Designing a minibinder for a fungal Nudix hydrolase

The target, a Nudix hydrolase domain-containing protein from Pezizomycotina, presents a mixed chemical problem. Its site combines a glutamate-rich helix and an acidic loop with lysines, arginines and a tryptophan. A binder has to accommodate both kinds of charge while paying the cost of stripping water from them.

Target sequence: MSKANIKGTVTSVEPLDTKDAKWVRLVKISYDDPNSTPRTWESSERLTRPKDSESDGVGIIAVLKAPGQKPAILLQKQYRPPIDKICIEVPAGLIDAGETPEECAIRELKEETGYVGTLAKGDDSGSVSCLMFNDPGFCNTNLNFVHITIDMTLEENKNPVQNLEENEFIECFTVPLDELWETCRKLADEGCGIDARVGTLAEGFRVAKMWGMFK

Starting binder, 90 residues: GFEERLARVMEKASERKKRRIERLLKRARELHASGLISDDEFATLANYAVNSPSPEAREQAADLAAELLRSATNDDVEDFAREALRYLER

A model of the two together, with the target as the first chain:
């Protein structure tokens, strides 16, 4: 099947003066280590996190359920200039002012993928993860995962239509949960970047399978 | 005119873009009416609204929002700038 080209090309990389940056800044953090020794740490920060919010956004663990079929996770491909690769990711978006993580996840799922989903009820802990930090040795960006079920018997989900802006180039695809690890390996061998959150989820399934943790 | 051009752009825009542009314009009009942003600053945001597919218009709006965030002494201007940059990040 033919797919639209979503690959970009890096044409140059130049130093960025902090005063010229619009969305990130570099900071030097002064802190006392556990021995009370003064030290510093260089980091980057997102400039746009709302003052009253602990979270930048959500990642969406969206599982498609259809009668007689294995559950599948919804993933997406997007070109990421910092790694100059198409990257394999979960659907994700920034939380709007006044929005809960749950509301954001349902809205972003519909907008980016066209799917209508509902919050998953998997256990007593609810649909929203604890706050997670993306790369805390380097930056303070964070997110929550929100677990969503996509019911494939709904008419709206039979032919989902993305609602993308002109600067968004996102291809959606599905992977059976039990094939996630091998799919990630295959895509990486083909030259895709694997987002660490997707890779870690895949390694979790691998660990469970290798050690017989679930039946 | 402006309202006619805005209506044409909004008719073709995604629901996300419609919602964000309408909110940005509403806030910008309030700040402008209060004297908290200049005529030129408002004009830049209005230009983005009717030319939002243009990368140049988007960049000019982002440059303005970044400058407002760096220089703001009023909480309403600071909050607006942060929200505008957030929308323009994507």
């Amino acid at each position: 099947m033919s797919k639209a080209n979503i690959k970009g090309t890096v044409t140059s990389v130049e130093p960025l003066d902090t005063k010229d940056a619009k969305w990130v800044r570099l900071v030097k953090i002064s802190y006392d280590d556990p021995n009370s020794t003064p030290r510093t740490w260089e980091s980057s920060e997102r400039l746009t996190r709302p003052k009253d919010s602990e979270s930048d956004g959500v990642g969406i663990i969206a599982v498609l359920k259809a009668p007689g079929q294995k559950p599948a996770i919804l993933l997406q491909k997007q070109y990421r200039p910092p790694i100059d690769k198409i990257c394999i990711e979960v659907p994700a978006g920034l939380i709007d002012a006044g929005e809960t993580p749950e509301e954001c996840a349902i809205r972003e799922l519909k907008e980016e993928t066209g799917y209508v989903g509902t919050l998953a009820k998997g256990d007593d802990s609810g649909s929203v993860s604890c706050l997670m930090f993306n790369d805390p040795g380097f930056c303070n960006t964070n997110l929550n995962f929100v677990h969503i079920t996509i019911d494939m018997t709904l008419e709206e989900n039979k032919n989902p239509v993305q609602n993308l802006e002109e600067n968004e180039f996102i291809e959606c695809f599905t992977v059976p949960l039990d094939e996630l690890w091998e799919t990630c390996r295959k895509l990486a061998d083909e030259g895709c970047g694997i987002d660490a959150r997707v890779g870690t989820l895949a390694e979790g399934f691998r660990v469970a399978k290798m050690w017989g943790m679930f039946k | 005119g402006f309202e006619e051009r805005l209506a044409r752009v909004m008719e073709k825009a995604s629901e996300r873009k419609k919602r964000r542009i309408e909110r940005l314009l509403k806030r910008a009009r309030e700040l402008h009416a209060s004297g908290l942003i200049s005529d030129d600053e408002f004009a830049t945001l209005a230009n983005y609204a009717v030319n939002s597919p243009s990368p140049e218009a988007r960049e000019q709006a982002a440059d303005l929002a970044a400058e407002l965030l760096r220089s703001a002494t009023n909480d309403d201007v600071e909050d607006f700038a942060r929200e505008a940059l957030r929308y323009l990040e994507r």

All structures and binding effects here are computed rather than measured, and they may be mistaken. Each mutant is compared with the parent sequence, the best design up to that point. Changes are always made in the binder.

1. Q: The binder's loop residue Ser14 rests against the target's Asn163. True or false: S14N would boost affinity?

A: False; predicted affinity stays level. Asn14 keeps that contact and adds a hydrogen bond to the Asn163 backbone, which may only replace a bond to water. The parent stays.

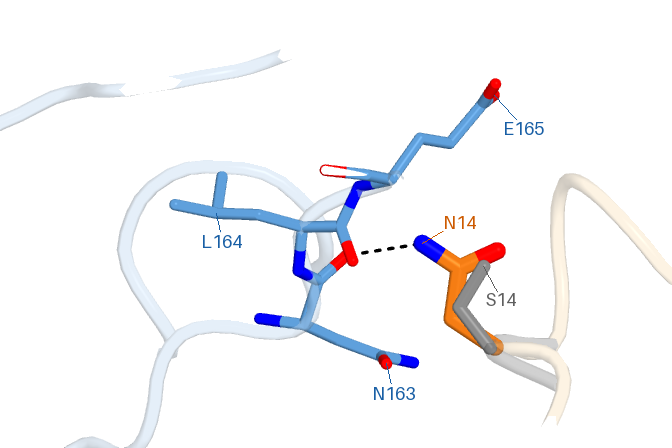
S14N near the target's Asn163, Leu164 and Glu165, with the old side chain gray, the new one orange and target residues blue. Throughout, dashed lines are the polar contacts of just the one model drawn; only those that persist from model to model count as bonds in the text.

2. Q: Arg19 in binder helix 2 forms a salt bridge with the target's Glu111, close to its Arg107. Arg58 in helix 4 grazes the target's Glu165 and Asn167. Would you expect R19Q with R58K to destabilise the complex?

A: Yes, the complex is likely destabilised. Gln19 makes no lasting contact, and Lys58 only brushes Asn167. The lost salt bridge is a plausible cause, though the changes are not tested separately. Both are dropped.

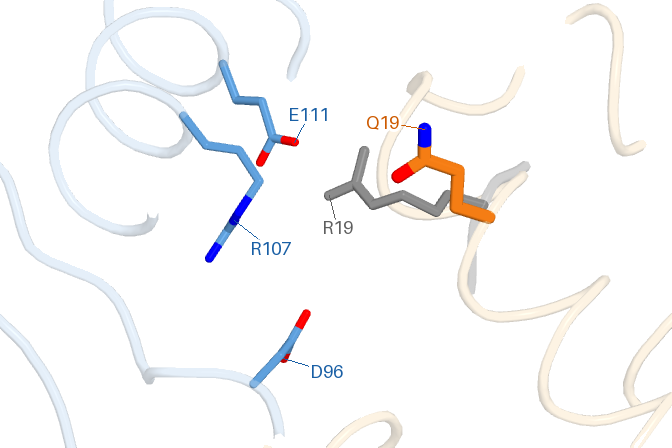
R19Q with the target's Asp96, Arg107 and Glu111.

3. Q: Arg23 in binder helix 2 has no stable contact with the target. How would you characterise the impact of R23K on the bound state?

A: The modelled bound state is essentially unaltered. Lys23 keeps the positive charge and finds no partner either, so the parent stands.

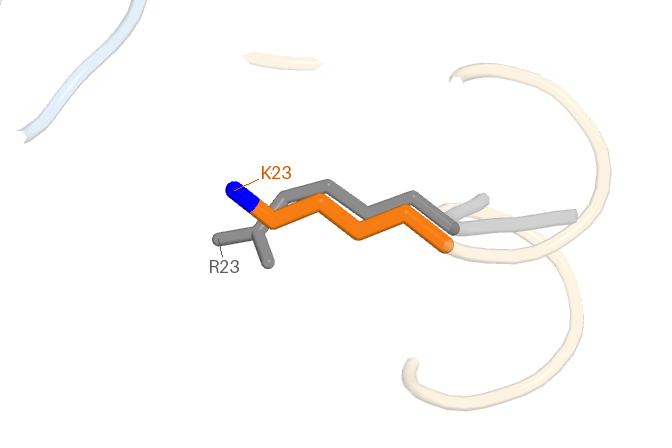
R23K, with no target residue close enough to draw.

4. Q: Asp79 in binder helix 5 also lacks a steady partner on the target. Does D79E hurt or help binding?

A: Neither, by prediction. The longer acid still makes no steady contact, while the binder's Arg90 comes near the target's like-charged Arg80. The change is not kept.

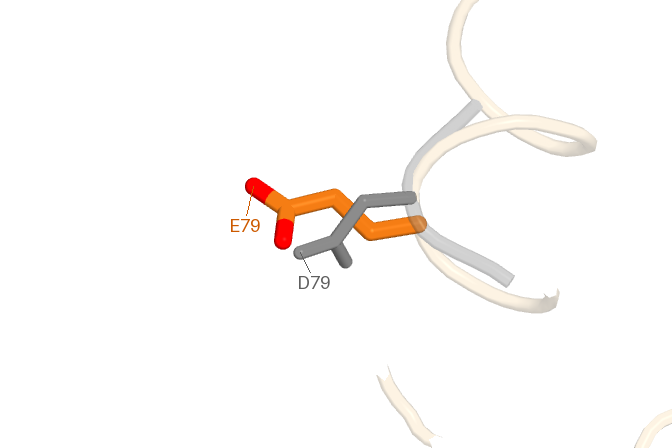
D79E, with no target residue within drawing range.

5. Q: In the parent, Ser14 touches the target's Asn163 and Asp79 is unengaged. Would S14N and D79E together tighten or loosen the grip?

A: Tighten it, in the model. Asn14 packs against the target's Asn163 and hydrogen-bonds to its Leu164 backbone, while Glu79 meets its Lys51. The binder's Glu15, Arg19 and Arg20 gain contacts too, although Arg86 and Glu89 lose hydrogen bonds. Neither change helps alone, so the pair may work by reseating the binder. Both enter the parent sequence.

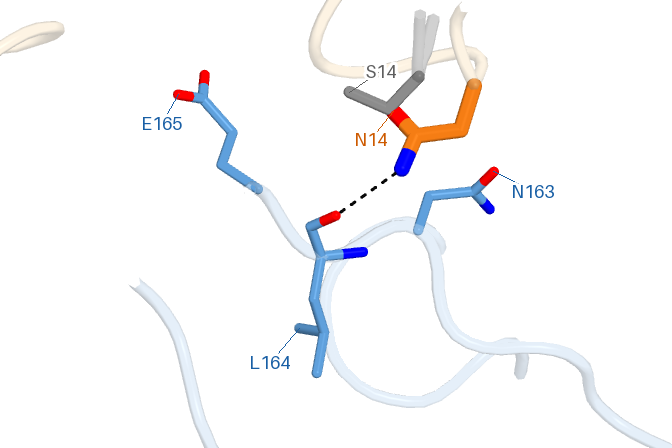
S14N with the target's Asn163, Leu164 and Glu165.

6. Q: The binder's last residue, Arg90, only skims the target's Trp23 and Asn167. Compared with the parent sequence, does the R90F version bind better?

A: No, predicted binding declines. Phe90 hydrogen-bonds to Asn167 through its backbone, but its ring finds no steady packing. The contacts recently gained by the binder's Glu15, Arg19 and Arg20 disappear, though salt bridges form elsewhere. An aromatic group may be poorly suited to this polar edge, and Arg90 stays.

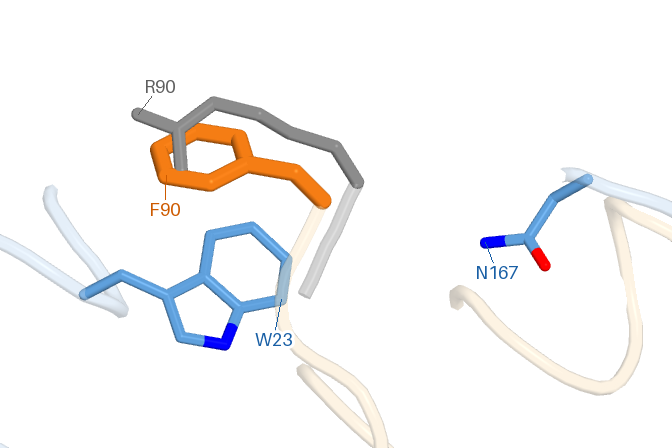
R90F with the target's Trp23 and Asn167.

7. Q: The binder's Arg23 now grazes the target's Ala97, and Glu83 in helix 5 has no steady contact. True or false: R23K with E83M would raise affinity?

A: True, predicted affinity goes up. Lys23 forms a salt bridge with the target's Asp96, which loses its hydrogen bond to the binder's Tyr87. Met83 makes no steady contact. Removing an acid may ease the approach to an acidic surface, but R23K alone was neutral in an earlier parent and E83M is never isolated, so the credit cannot be divided. Both carry forward.

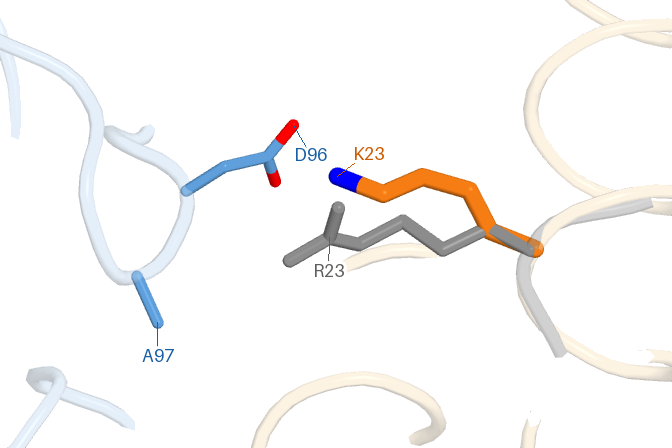
R23K with the target's Asp96 and Ala97.

8. Q: In binder helix 4, Leu69 lightly touches the target's Leu47, and Arg70 its Lys19 and Ala21. Should L69I with R70D destabilise the complex?

A: Yes, a large destabilisation is predicted. Ile69 still grazes Leu47, and Asp70 loses touch with the target. The binder's Leu85 also gives up its backbone hydrogen bond to the target's Trp23, and Arg86 its packing against the target's Pro50. Such faint starting contacts hardly explain the loss; a β-branched residue and an aspartate, both poorer helix formers, may unsettle helix 4. Neither is kept.

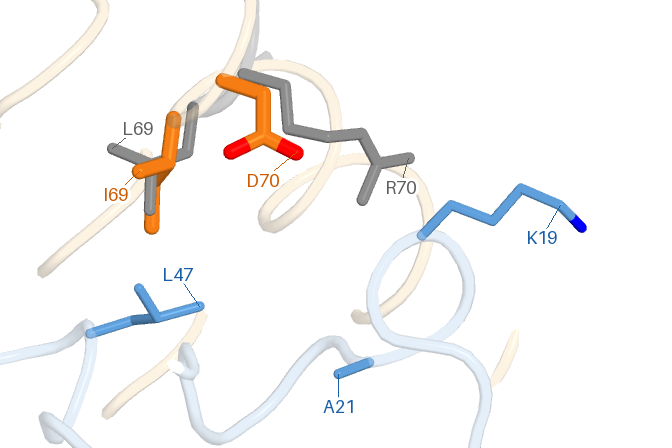
R70D and L69I with the target's Lys19, Ala21 and Leu47.

9. Q: Leu85 in binder helix 5 lies against the target's Trp23 and Thr48, and its backbone hydrogen-bonds to Trp23. What does L85Y do to the bound state?

A: The computed bound state is destabilised. Tyr85 still packs on both residues and also reaches the target's Lys22, hydrogen-bonding to its backbone. However, the bond to Trp23 goes, and the binder's Ala62 and Ala66 lose their packing against Lys22. The larger ring probably crowds helix 4 away. Leu85 stays.

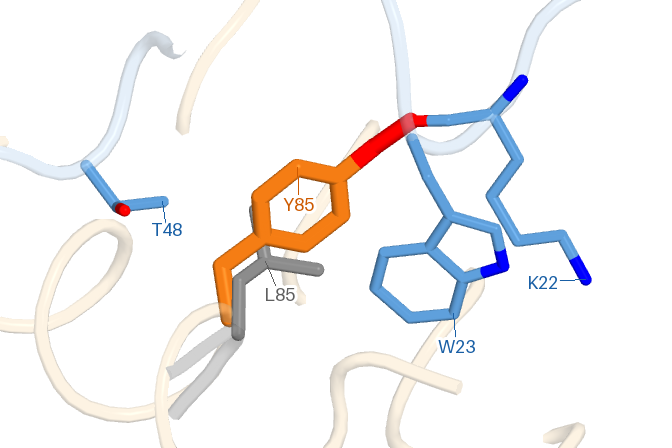
L85Y with the target's Lys22, Trp23 and Thr48.

10. Q: Arg20 in binder helix 2 forms a salt bridge with the target's Glu165. Would R20K hurt or help binding?

A: Neither, as modelled. Lys20 retains the bridge and packs against Glu165, suggesting that either positive side chain serves here. The parent is unchanged.

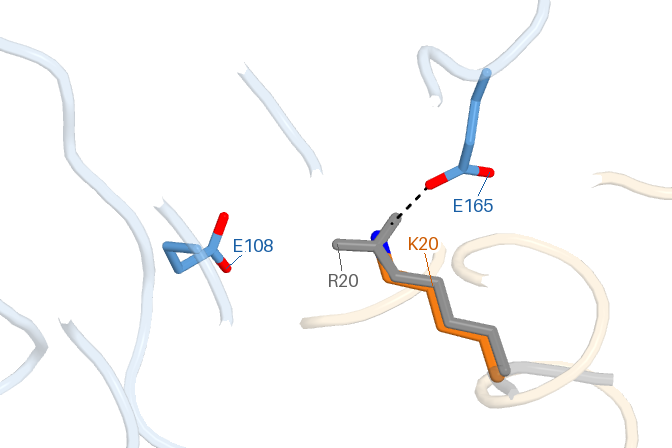
R20K with the target's Glu108 and Glu165.

11. Q: Arg16 in binder helix 2 forms salt bridges with the target's Glu108, Glu111, Glu112 and Glu168. The binder's Glu79 leans on the target's Lys51. Would R16L with E79P tighten or loosen the grip?

A: Loosen it greatly, according to the prediction. No reliable bound arrangement emerges, so there are no new contacts to read. Leucine cannot offset the clustered negative charge, and proline may disrupt helix 5. Either could be responsible, and both are discarded.

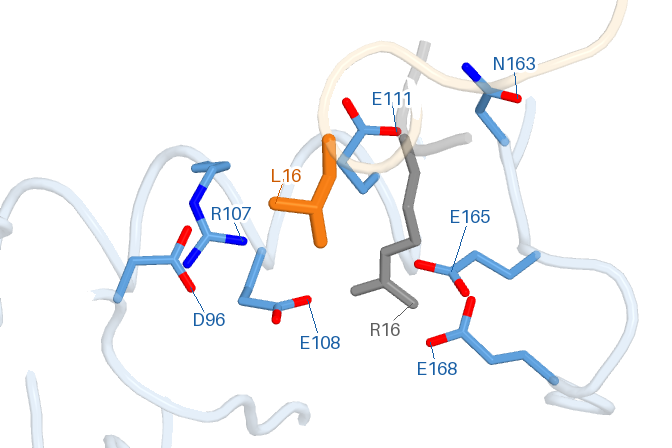
R16L with the target's Asp96, Arg107, Glu108, Glu111, Asn163, Glu165 and Glu168.

12. Q: Glu15 in binder helix 2 contacts the target's Asn163 through a backbone hydrogen bond. Does the E15L version improve on the parent's binding?

A: Yes, predicted binding improves. Leu15 keeps that bond and packs against the target's Lys110, Glu111 and Asn163, while the binder's Tyr87 regains its bond to the target's Asp96. Leucine probably covers the hydrocarbon parts of these side chains while removing a negative charge beside the acidic cluster. This mutant becomes the parent sequence.

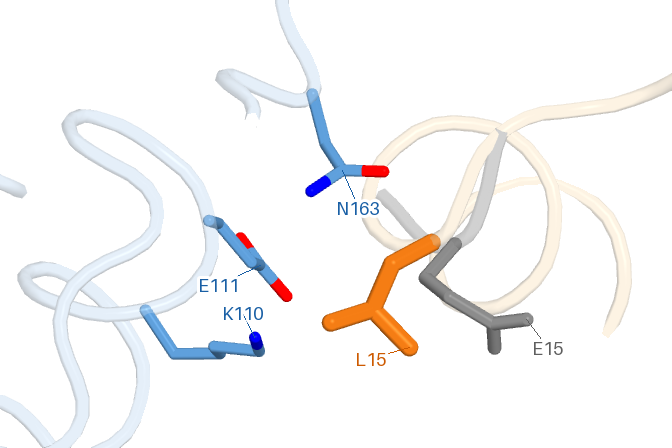
E15L with the target's Lys110, Glu111 and Asn163.

13. Q: The binder's Arg19 now bridges the target's Asp96 and Glu111 and packs against its Arg107. Leu88 in helix 5 just reaches the target's Trp23. True or false: R19K with L88F would boost affinity?

A: False; predicted affinity falls sharply, and the binder cannot be placed with confidence. Lysine may be unable to span the acids as arginine's broad guanidinium group does, or phenylalanine may be too bulky. The pairing leaves the cause open, and the parent stands.

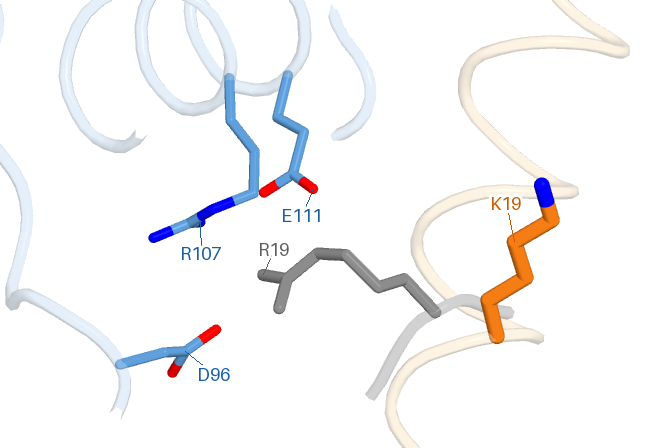
R19K laid onto the parent's pose, with the target's Asp96, Arg107 and Glu111.

14. Q: The binder's loop residue Glu89 packs against the target's Trp23 and forms a salt bridge with its Arg46. Would you expect E89Q to destabilise the complex?

A: No, stability likely stays the same. Gln89 loses the bridge but keeps the Trp23 contact, and its backbone hydrogen-bonds to the target's Asn167. The charge seems dispensable, or its loss is compensated. Glu89 is retained.

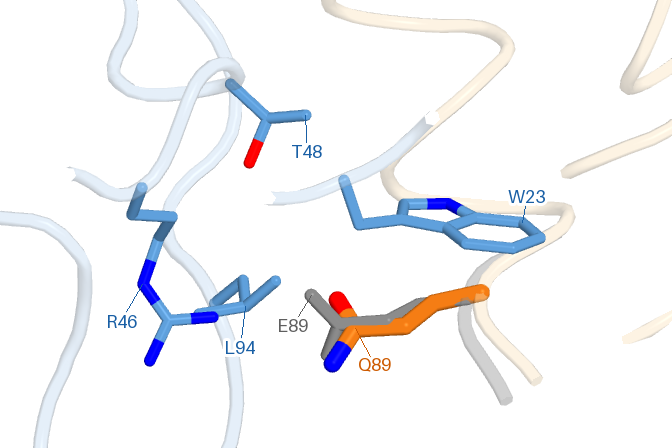
E89Q with the target's Trp23, Arg46, Thr48 and Leu94.

15. Q: The binder's Arg16 sits among the target's glutamates, and Ala62 in helix 4 fits against the target's Lys22 and Trp23. How would R16N with A62F affect the bound state?

A: It is predicted to be strongly destabilised, with no trustworthy placement of the binder. Asparagine is short and neutral, so it probably cannot replace arginine, and phenylalanine may clash where alanine fits closely. Their effects cannot be separated, and neither is adopted.

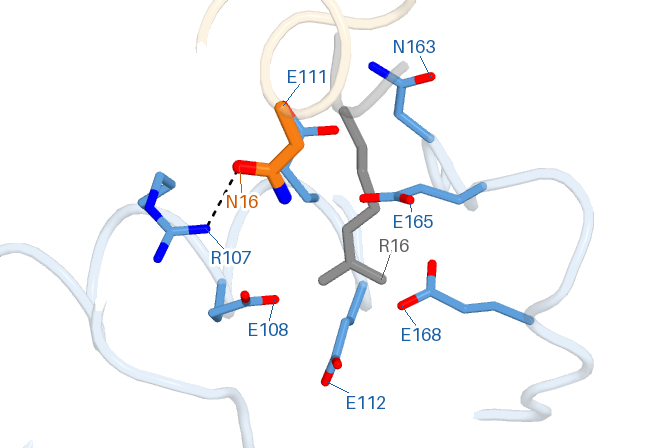
R16N with the target's Arg107, Glu108, Glu111, Glu112, Asn163, Glu165 and Glu168.

16. Q: The binder's Asn14 touches the target's Asn163 and bonds to its Leu164 backbone, while Glu89 meets the target's Trp23 and Arg46. Do N14L and E89L together hurt or help binding?

A: They hurt greatly, by prediction. Leu14 has no steady contact, and neighbouring Leu15 loses its packing on the target's Lys110 and Glu111 and its bond to Asn163. Leu89 keeps only the Trp23 contact. Since E89Q tolerates losing the salt bridge, disruption around position 14 is the likelier cause, though this is not isolated. Both are dropped.

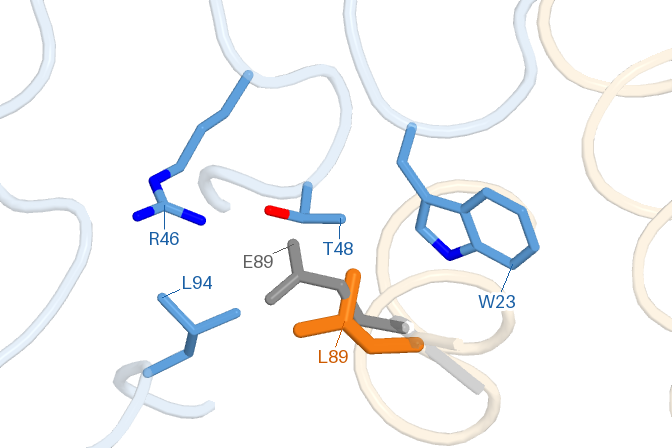
E89L with the target's Trp23, Arg46, Thr48 and Leu94.

The best design overall is mutant 12, carrying S14N, E15L, R23K, D79E and E83M. It is predicted to bind far better than the starting binder, with a confidently modelled interface.

Final sequence: GFEERLARVMEKANLRKKRRIEKLLKRARELHASGLISDDEFATLANYAVNSPSPEAREQAADLAAELLRSATNDDVEEFARMALRYLER

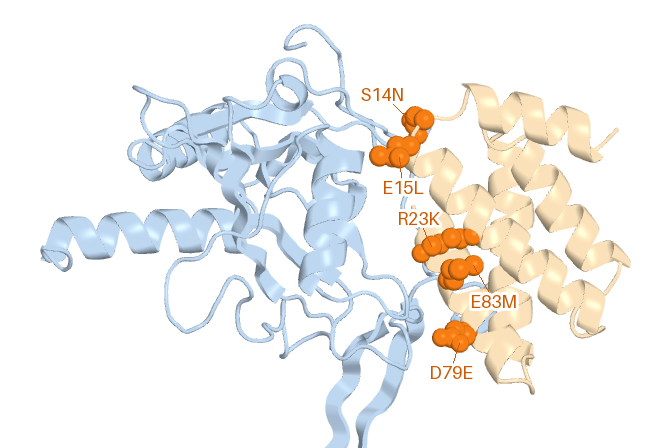
The final complex, with the target pale blue, the binder pale orange and side chains that differ from the start as orange spheres.

The predictions favor a positively charged helix 2 facing the target's acids. Binder Arg16 engages the glutamate cluster and Arg19 spans Asp96 and Glu111; every mutant replacing either fares worse, though always alongside another change. Lys17 and Lys23 pair with the target's Glu166 and Asp96, and either arginine or lysine at position 20 serves its Glu165. Next to these charges, the models favor a small polar residue at binder position 14, asparagine when paired with Glu79, and leucine in place of an acid at 15.

Across the site, they favor a close fit to the target's Lys22, Trp23 and Thr48, supplied by binder Ala62, Ala66 and Leu85. Binder Arg82 and Arg86 hydrogen-bond to the target's backbone, while Asp63, Asp75 and Glu78 pair with its lysines. Position 89 accepts glutamate or glutamine. The predictions argue against aromatic residues at 85 and 90 and, less certainly because the changes come in pairs, against extra bulk at 62 or 88, leucine at 14, and poor helix formers in helices 4 and 5.